# Side-chain replacements in a minibinder against a nucleotidyl transferase domain

The starting design was a 74-residue minibinder that laid two helices against a nucleotidyl transferase domain-containing protein from Desulfobacterales. All structures and outcomes described here were computed, and none was measured in an experiment.

Target sequence: MHAVILAGGKGTRISSIFPDIPKSMIPFQGKPLMQHQIEQLKSYDIRTIHMCLGYLSDSITDHFGSGIKYGVELDYEIETTPQGTAGSLYLLKDRLTKDFLVINGDIIFNVNLYNLFDYHRQKAGIATLTTHINPNPLDSDLVETNKDDKVTNIHIRPHASDLDTSFYANAGISIFTPKLFDYVQPNKKQNIEKHLVSAMIKDNQPIFAYQTDEYIHDTGTVERYHQVVQDLMNGKLQFY

Starting design: MEEELEELERLFNIVFEIFVSLYEYFTELLEKADDEGDREEIRRLMRELIRIYFALEEVFVRRYKELRERRRRR

Backbone model:
Amino acid sequence: MHAVILAGGKGTRISSIFPDIPKSMIPFQGKPLMQHQIEQLKSYDIRTIHMCLGYLSDSITDHFGSGIKYGVELDYEIETTPQGTAGSLYLLKDRLTKDFLVINGDIIFNVNLYNLFDYHRQKAGIATLTTHINPNPLDSDLVETNKDDKVTNIHIRPHASDLDTSFYANAGISIFTPKLFDYVQPNKKQNIEKHLVSAMIKDNQPIFAYQTDEYIHDTGTVERYHQVVQDLMNGKLQFY
Amino acid sequence: MEEELEELERLFNIVFEIFVSLYEYFTELLEKADDEGDREEIRRLMRELIRIYFALEEVFVRRYKELRERRRRR
């Protein structure tokens, strides 16, 4: 299984507290967030990791190099012109010829990826979206499913004030098949969820939700950063 | 042992609130500064404040884990 880390866009803002540090490089216990992601992926036998980077790439590439120190092969795709998350991923299409894992670069997690892989194989969908209860549901895309966990709708931010926020949130860990690339439109700036996942849902494609209580947390605000540190202290989060 | 863990967590929360307050204070000074030399010095202090915070965070998390691990061994 190949993995892709999406760290190229202006994702969720951590507040102005860490403006000179790329969001994926904010340290937890002395290690960059992205290093924790790489080490966890390696622990599930993922040895090839594609990194979609944007304008702040030098500090990342200087830190990680080829990935040999971490027991992985890092393949960097550095965007000079913003193309949206779908465009960034599309640059990898000739290298992503089998099912692949996609991870947002601003989340910290402890998920049993073998259970996710088995679920994706059993459901045989063209995509699997990891979902969870998010304490901040208005900050996430919200996923609607039927009784068999097939995704029937995705509610893209920003949300209307009357939206039912009881839906599970897209957690930023997904498996896609290469059929995803059939939904990329040339010369358009596209987002994976807003444009590609939405289009696949409209085509009635088999997309499934993997609902989990495992640890997944974004680090986009000062409060959220602090919560993750507290979770490290109290053992809710443990690094591999 | 549980009281020691709760006290350490409380102390870290205080340190975190102090850090946020100091960072906000320097941010306001930076916005009001007229001189680029002064702005550069304020930015340098803010970077040092961030380094100090991360060092403290590492100390607190390490100590908390040591105390929690002693509880589990018993």

On the binder's first helix, Phe12 and Phe16 rested along the target helix that includes Val222 through Met233, while binder Asn13 hydrogen-bonded to target His226 and Gln230. Further along, binder Phe19 and Tyr23 covered the target's Ser16 to Pro19.

On the second helix, binder Phe54 sat in a hydrophobic patch around target Phe18 and Tyr225, flanked by binder Ile50 and Tyr53. The binder's Glu57, Val61 and Lys65 met the target loop at Gln29, and its Tyr64 and Arg68 reached target Met233.

Each variant carried one replacement in the template, meaning the best design up to that point.

Variant 1. Relative to the template, F54I made the predicted interaction with the target weaker. Phe54 had nestled among target Phe18, Ile21, Ile26, Pro27 and Tyr225, and with isoleucine the binder could not be placed reliably. Isoleucine is also hydrophobic, so the patch probably depended on the size and flat shape of the ring.

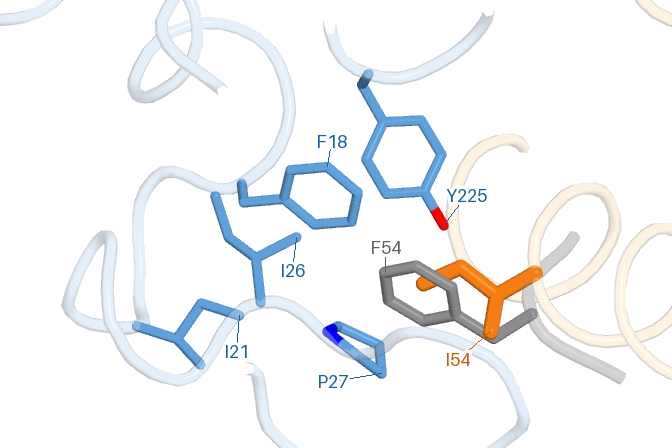
F54I is shown with the old side chain in gray, the new one in orange, and target Phe18, Ile21, Ile26, Pro27 and Tyr225 in blue. In every panel, a dashed line is a polar contact in that particular model; the discussion ignores those that don't recur across predictions.

Variant 2. With Y64Q, the binder was predicted to grip the target worse. Tyr64, late in the second helix, had leaned on target Met233 and Asn234, whereas the glutamine variant's position was uncertain. A flexible polar amide may have been a poor neighbour for the greasy methionine.

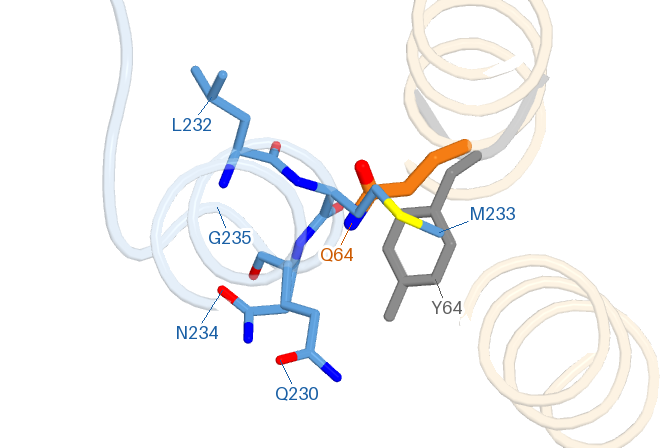
Y64Q, laid onto the earlier design's pose, is shown near target Gln230, Met233 and Asn234.

Variant 3. With E9M in place, the modelled binder engaged the target better than the template did. Glu9, on the first helix, had only grazed target Gln230 and Met233, but methionine settled against both. Binder Glu58 also gained contact with target Gln29 and Gly30. An uncharged, flexible chain probably suited the surface by Met233 better than a carboxylate, which is costly to take out of water. This variant became the template.

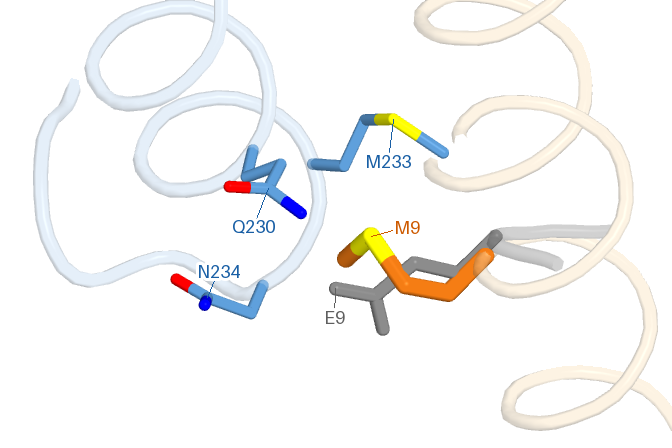
E9M is shown beside target Gln230, Met233 and Asn234.

Variant 4. Compared with the new template, E57K weakened the computed interaction. Glu57 had hydrogen-bonded to both the backbone and side chain of target Gln29 while resting against Val229. The lysine variant sat in a different pose, with Lys57 forming a salt bridge to target Glu223 and a hydrogen bond to Gln227. Lysine cannot accept hydrogen bonds as glutamate does, and its new partners apparently did not make up for the original arrangement.

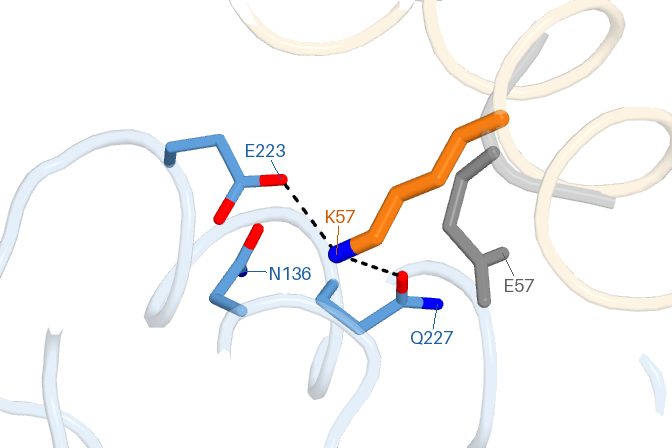
E57K, with the old binder laid onto the new pose, is shown near target Asn136, Glu223 and Gln227.

Variant 5. With F54V, the binder's predicted grip was far worse. The ring's contacts with target Phe18, Ile26, Pro27 and Tyr225 gave way to a complex with no dependable arrangement. Valine is smaller still than isoleucine, and both results suggested that a small branched side chain could not span this patch.

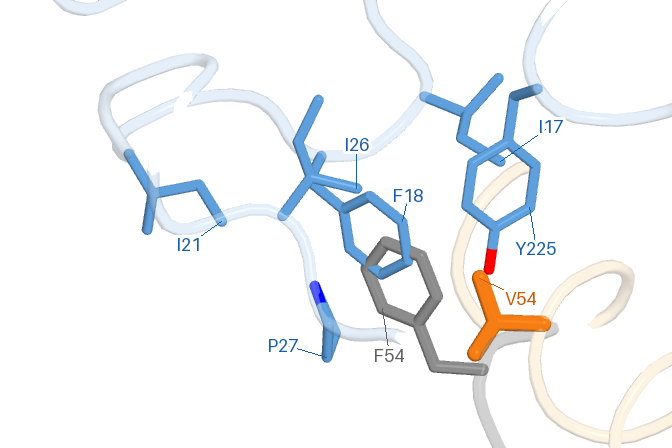
F54V is shown among target Phe18, Ile26, Pro27 and Tyr225.

Variant 6. With F19R in place, predicted engagement of the target fell far below the template's. Phe19 had covered target Ile17 and Phe18 from the first helix, and no convincing binding mode emerged with arginine. Bringing a charge up against these nonpolar side chains was likely unfavourable.

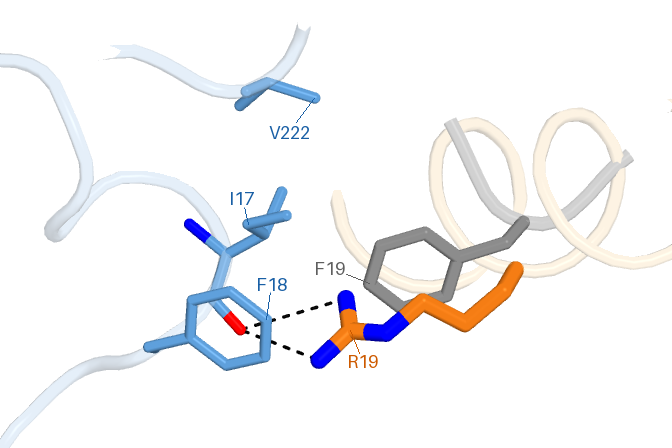
F19R is shown with target Ile17, Phe18 and Val222.

Variant 7. R47K left the modelled interaction about as strong as the template's. Arginine and lysine at this second-helix position both merely brushed target Asp20. Exchanging one positive side chain for another at the rim seemed to matter little, and the template kept Arg47.

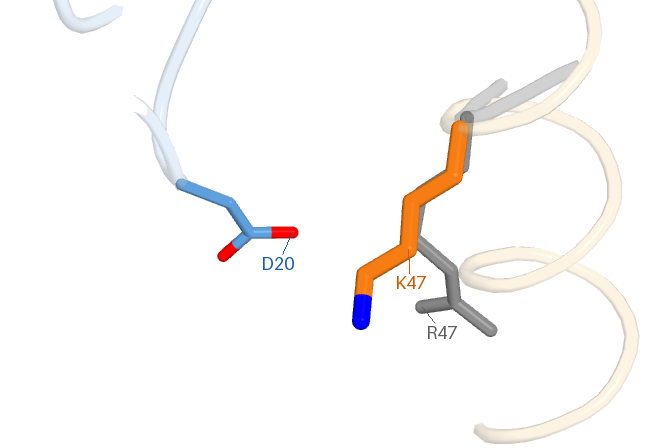
R47K is shown next to target Asp20.

Variant 8. With E57I, the binder was expected to grip the target far worse. Isoleucine's side chain could not reproduce the hydrogen bonds from Glu57 to target Gln29, and the binder's placement became unreliable. Although target Val229 offered a hydrophobic neighbour, the polar link to the loop appeared to matter more.

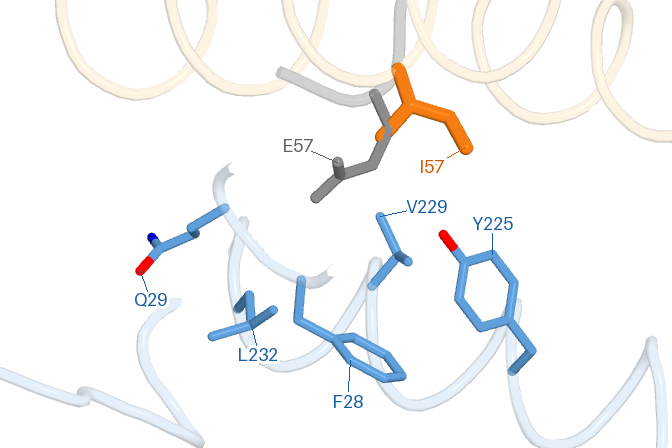
E57I is shown near target Phe28, Gln29, Val229 and Leu232.

Variant 9. With M9I in place, the target was engaged far worse in the prediction. Met9 had lain against target Gln230 and Met233, which isoleucine hardly reached. Being shorter and branched near the backbone, it probably could not follow methionine's path, though that local loss alone did not clearly explain so large a drop.

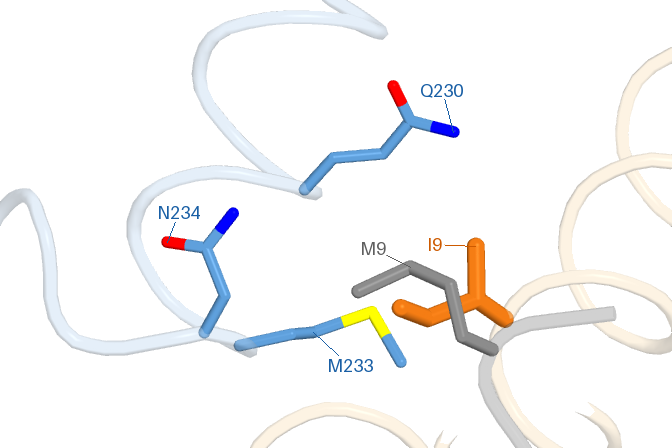
M9I is shown beside target Gln230, Met233 and Asn234.

Variant 10. Relative to the template, E57L made the predicted interaction far weaker. Where Glu57 had held target Gln29 and touched Val229, leucine yielded no trustworthy pose. Leucine suits helices better than isoleucine, so their shared result pointed to the missing hydrogen bonds as the likelier cause.

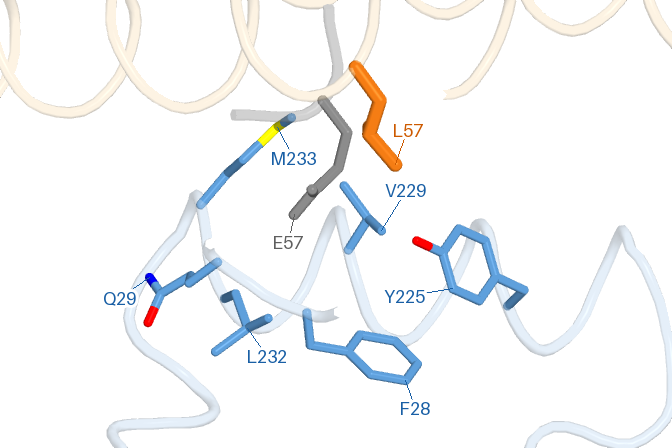
E57L is shown near target Gln29, Val229, Leu232 and Met233.

Variant 11. With I50F, the modelled binder gripped the target worse. Ile50 had touched target Phe18, and the larger ring also reached Ile14, Ile17 and Val222. However, binder Phe19 lost target Ile17 and Phe18 and met Val222 instead, while binder Tyr53 gained a hydrogen bond to target His226. The new ring seemed to crowd Phe19 out of its place, so extra contacts at one position came at a neighbour's expense.

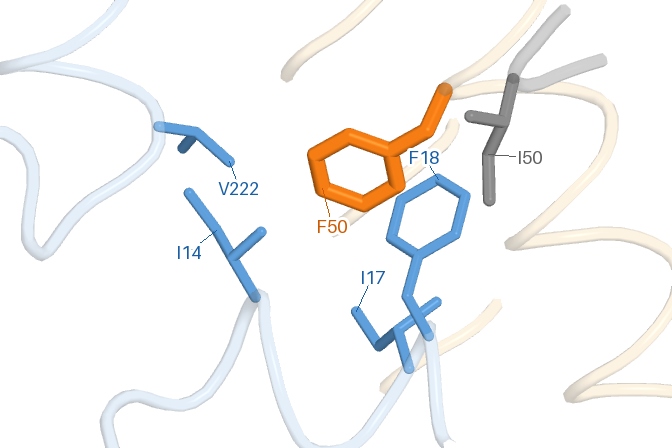
I50F is shown among target Ile14, Ile17, Phe18 and Val222.

Variant 12. With F16M in place, computed engagement was far poorer than for the template. Phe16 had pressed against target Val222 and His226, and methionine left the docking in doubt. A flexible chain presumably could not supply the broad, rigid face that the ring presented to this helix.

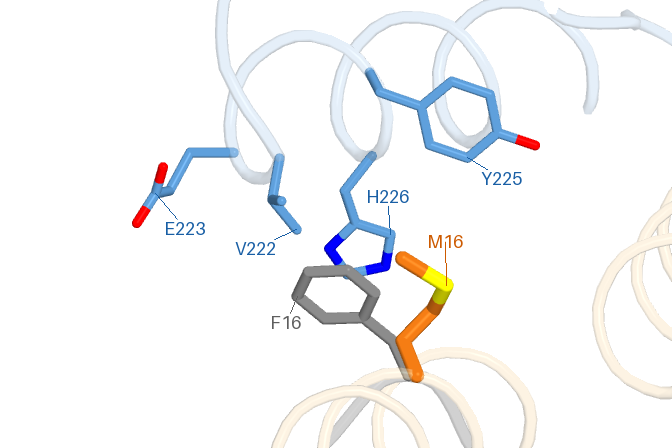
F16M is shown with target Val222, Glu223, Tyr225 and His226.

Variant 13. M9F weakened the predicted interaction relative to the template. Phenylalanine kept methionine's contacts with target Gln230 and Met233, but others shifted. Binder Phe16 and Tyr53 gained interactions with target Tyr225, while binder Tyr23 lost its hydrogen bond to the target's Ile17 backbone. Binder Glu58 and Tyr64 also parted from target Gly30 and Asn234, respectively. The stiff ring may have nudged the whole binder out of its better seating.

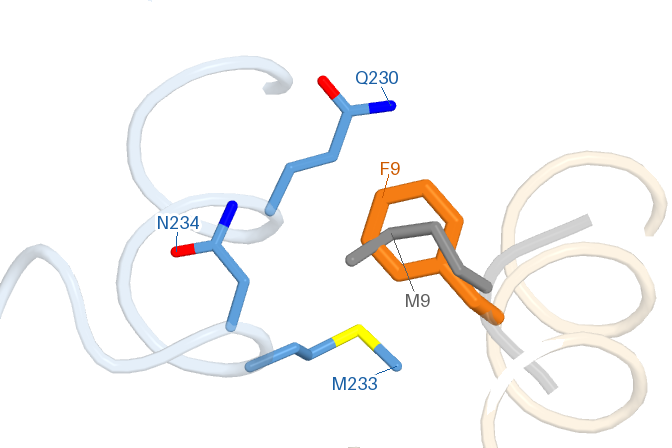
M9F is shown beside target Gln230, Met233 and Asn234.

Variant 14. With F19L, the binder was predicted to hold the target less well. Unlike Phe19, which had lain over target Ile17 and Phe18, leucine made no consistent contact with the target. A new hydrogen bond between binder Tyr53 and target His226 evidently did not compensate. Together with F19R, this suggested that the position needed reach as well as nonpolar character.

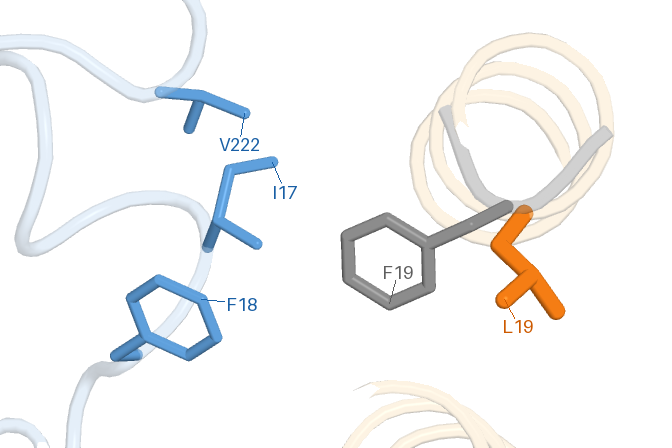
F19L is shown with target Ile17, Phe18 and Val222.

Variant 15. With Y64A in place, the modelled binder engaged the target far better than the template did. Alanine still touched target Met233 but gave up Asn234. Binder Leu8 now reached target Met233, binder Met9 reached Asn234, and binder Val61 moved from Met233 to Leu232. Removing the ring may have let both helices close around this end of the target helix, something the longer, polar glutamine had apparently not allowed. Y64A joined E9M in the template.

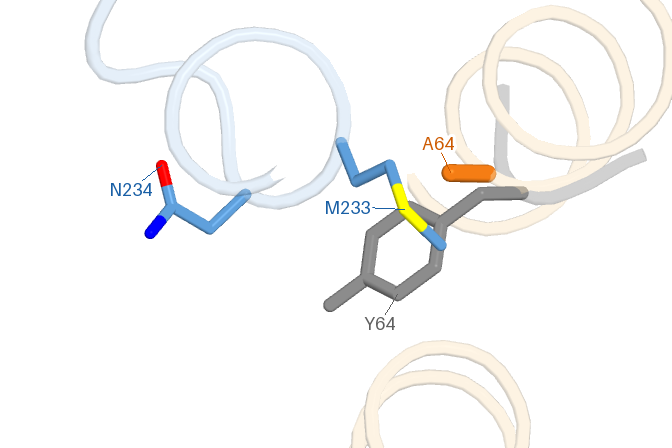
Y64A is shown next to target Met233 and Asn234.

Variant 16. Relative to that template, Y23Q made the predicted interaction stronger. Like tyrosine, glutamine touched target Ile17 and hydrogen-bonded to its backbone. Elsewhere, binder Asn13 added packing against target His226, and binder Phe16 traded target Glu223 for Ile17 and Tyr225. Binder Met9 lost target Asn234, and binder Phe54 lost Tyr225. A slimmer side chain may have let the first helix settle differently, although these mixed changes gave no clear explanation. The replacement was kept.

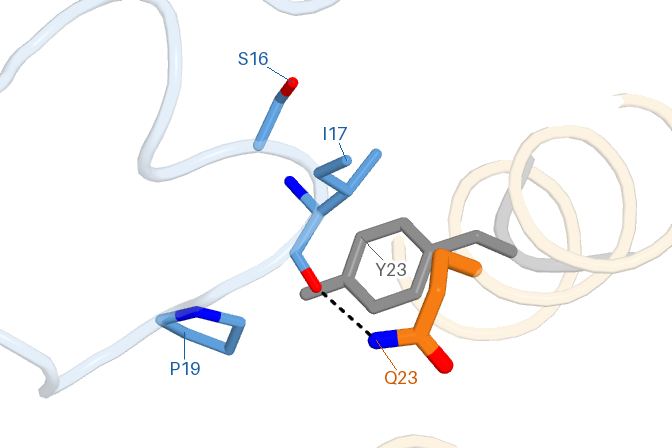
Y23Q is shown near target Ser16, Ile17 and Pro19.

The best design overall combined E9M, Y64A and Y23Q. It was predicted to bind far better than the starting design, and its interface was modelled with confidence.

Final design: MEEELEELMRLFNIVFEIFVSLQEYFTELLEKADDEGDREEIRRLMRELIRIYFALEEVFVRRAKELRERRRRR

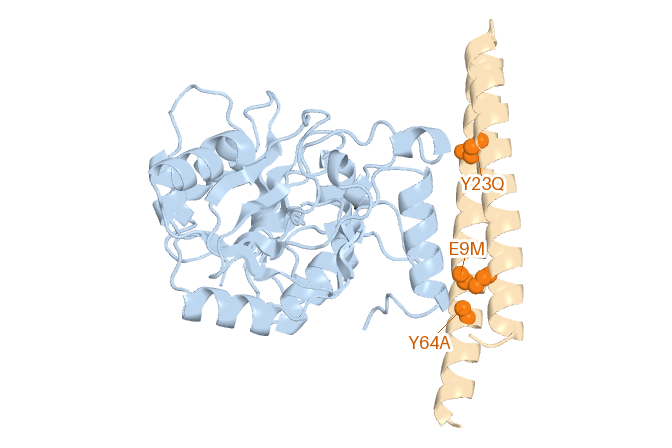
The whole final complex is shown with the target in pale blue, the binder in pale orange, and the side chains from E9M, Y23Q and Y64A as orange spheres.

For this target, the predictions favoured an aromatic core: binder Phe16 against the target helix at Val222 and His226, Phe19 over target Ile17 and Phe18, and Phe54 among target Phe18, Ile26 and Pro27. Beside that core, they favoured binder Glu57 hydrogen-bonding to target Gln29. Binder Phe12, Asn13 and Arg68 also contacted the target in both the starting and final designs, but were never varied.

Around target Met233, the preferred pairing was a long, flexible methionine at binder position 9 and a small alanine at 64. At binder position 23, glutamine was preferred to tyrosine as a partner for the target's Ile17 backbone, while 47 accepted arginine or lysine. The predictions argued against replacing the core rings with aliphatic or charged side chains, making position 57 hydrophobic or positive, putting a branched or aromatic residue at 9, or crowding positions 50 and 64 with bulk.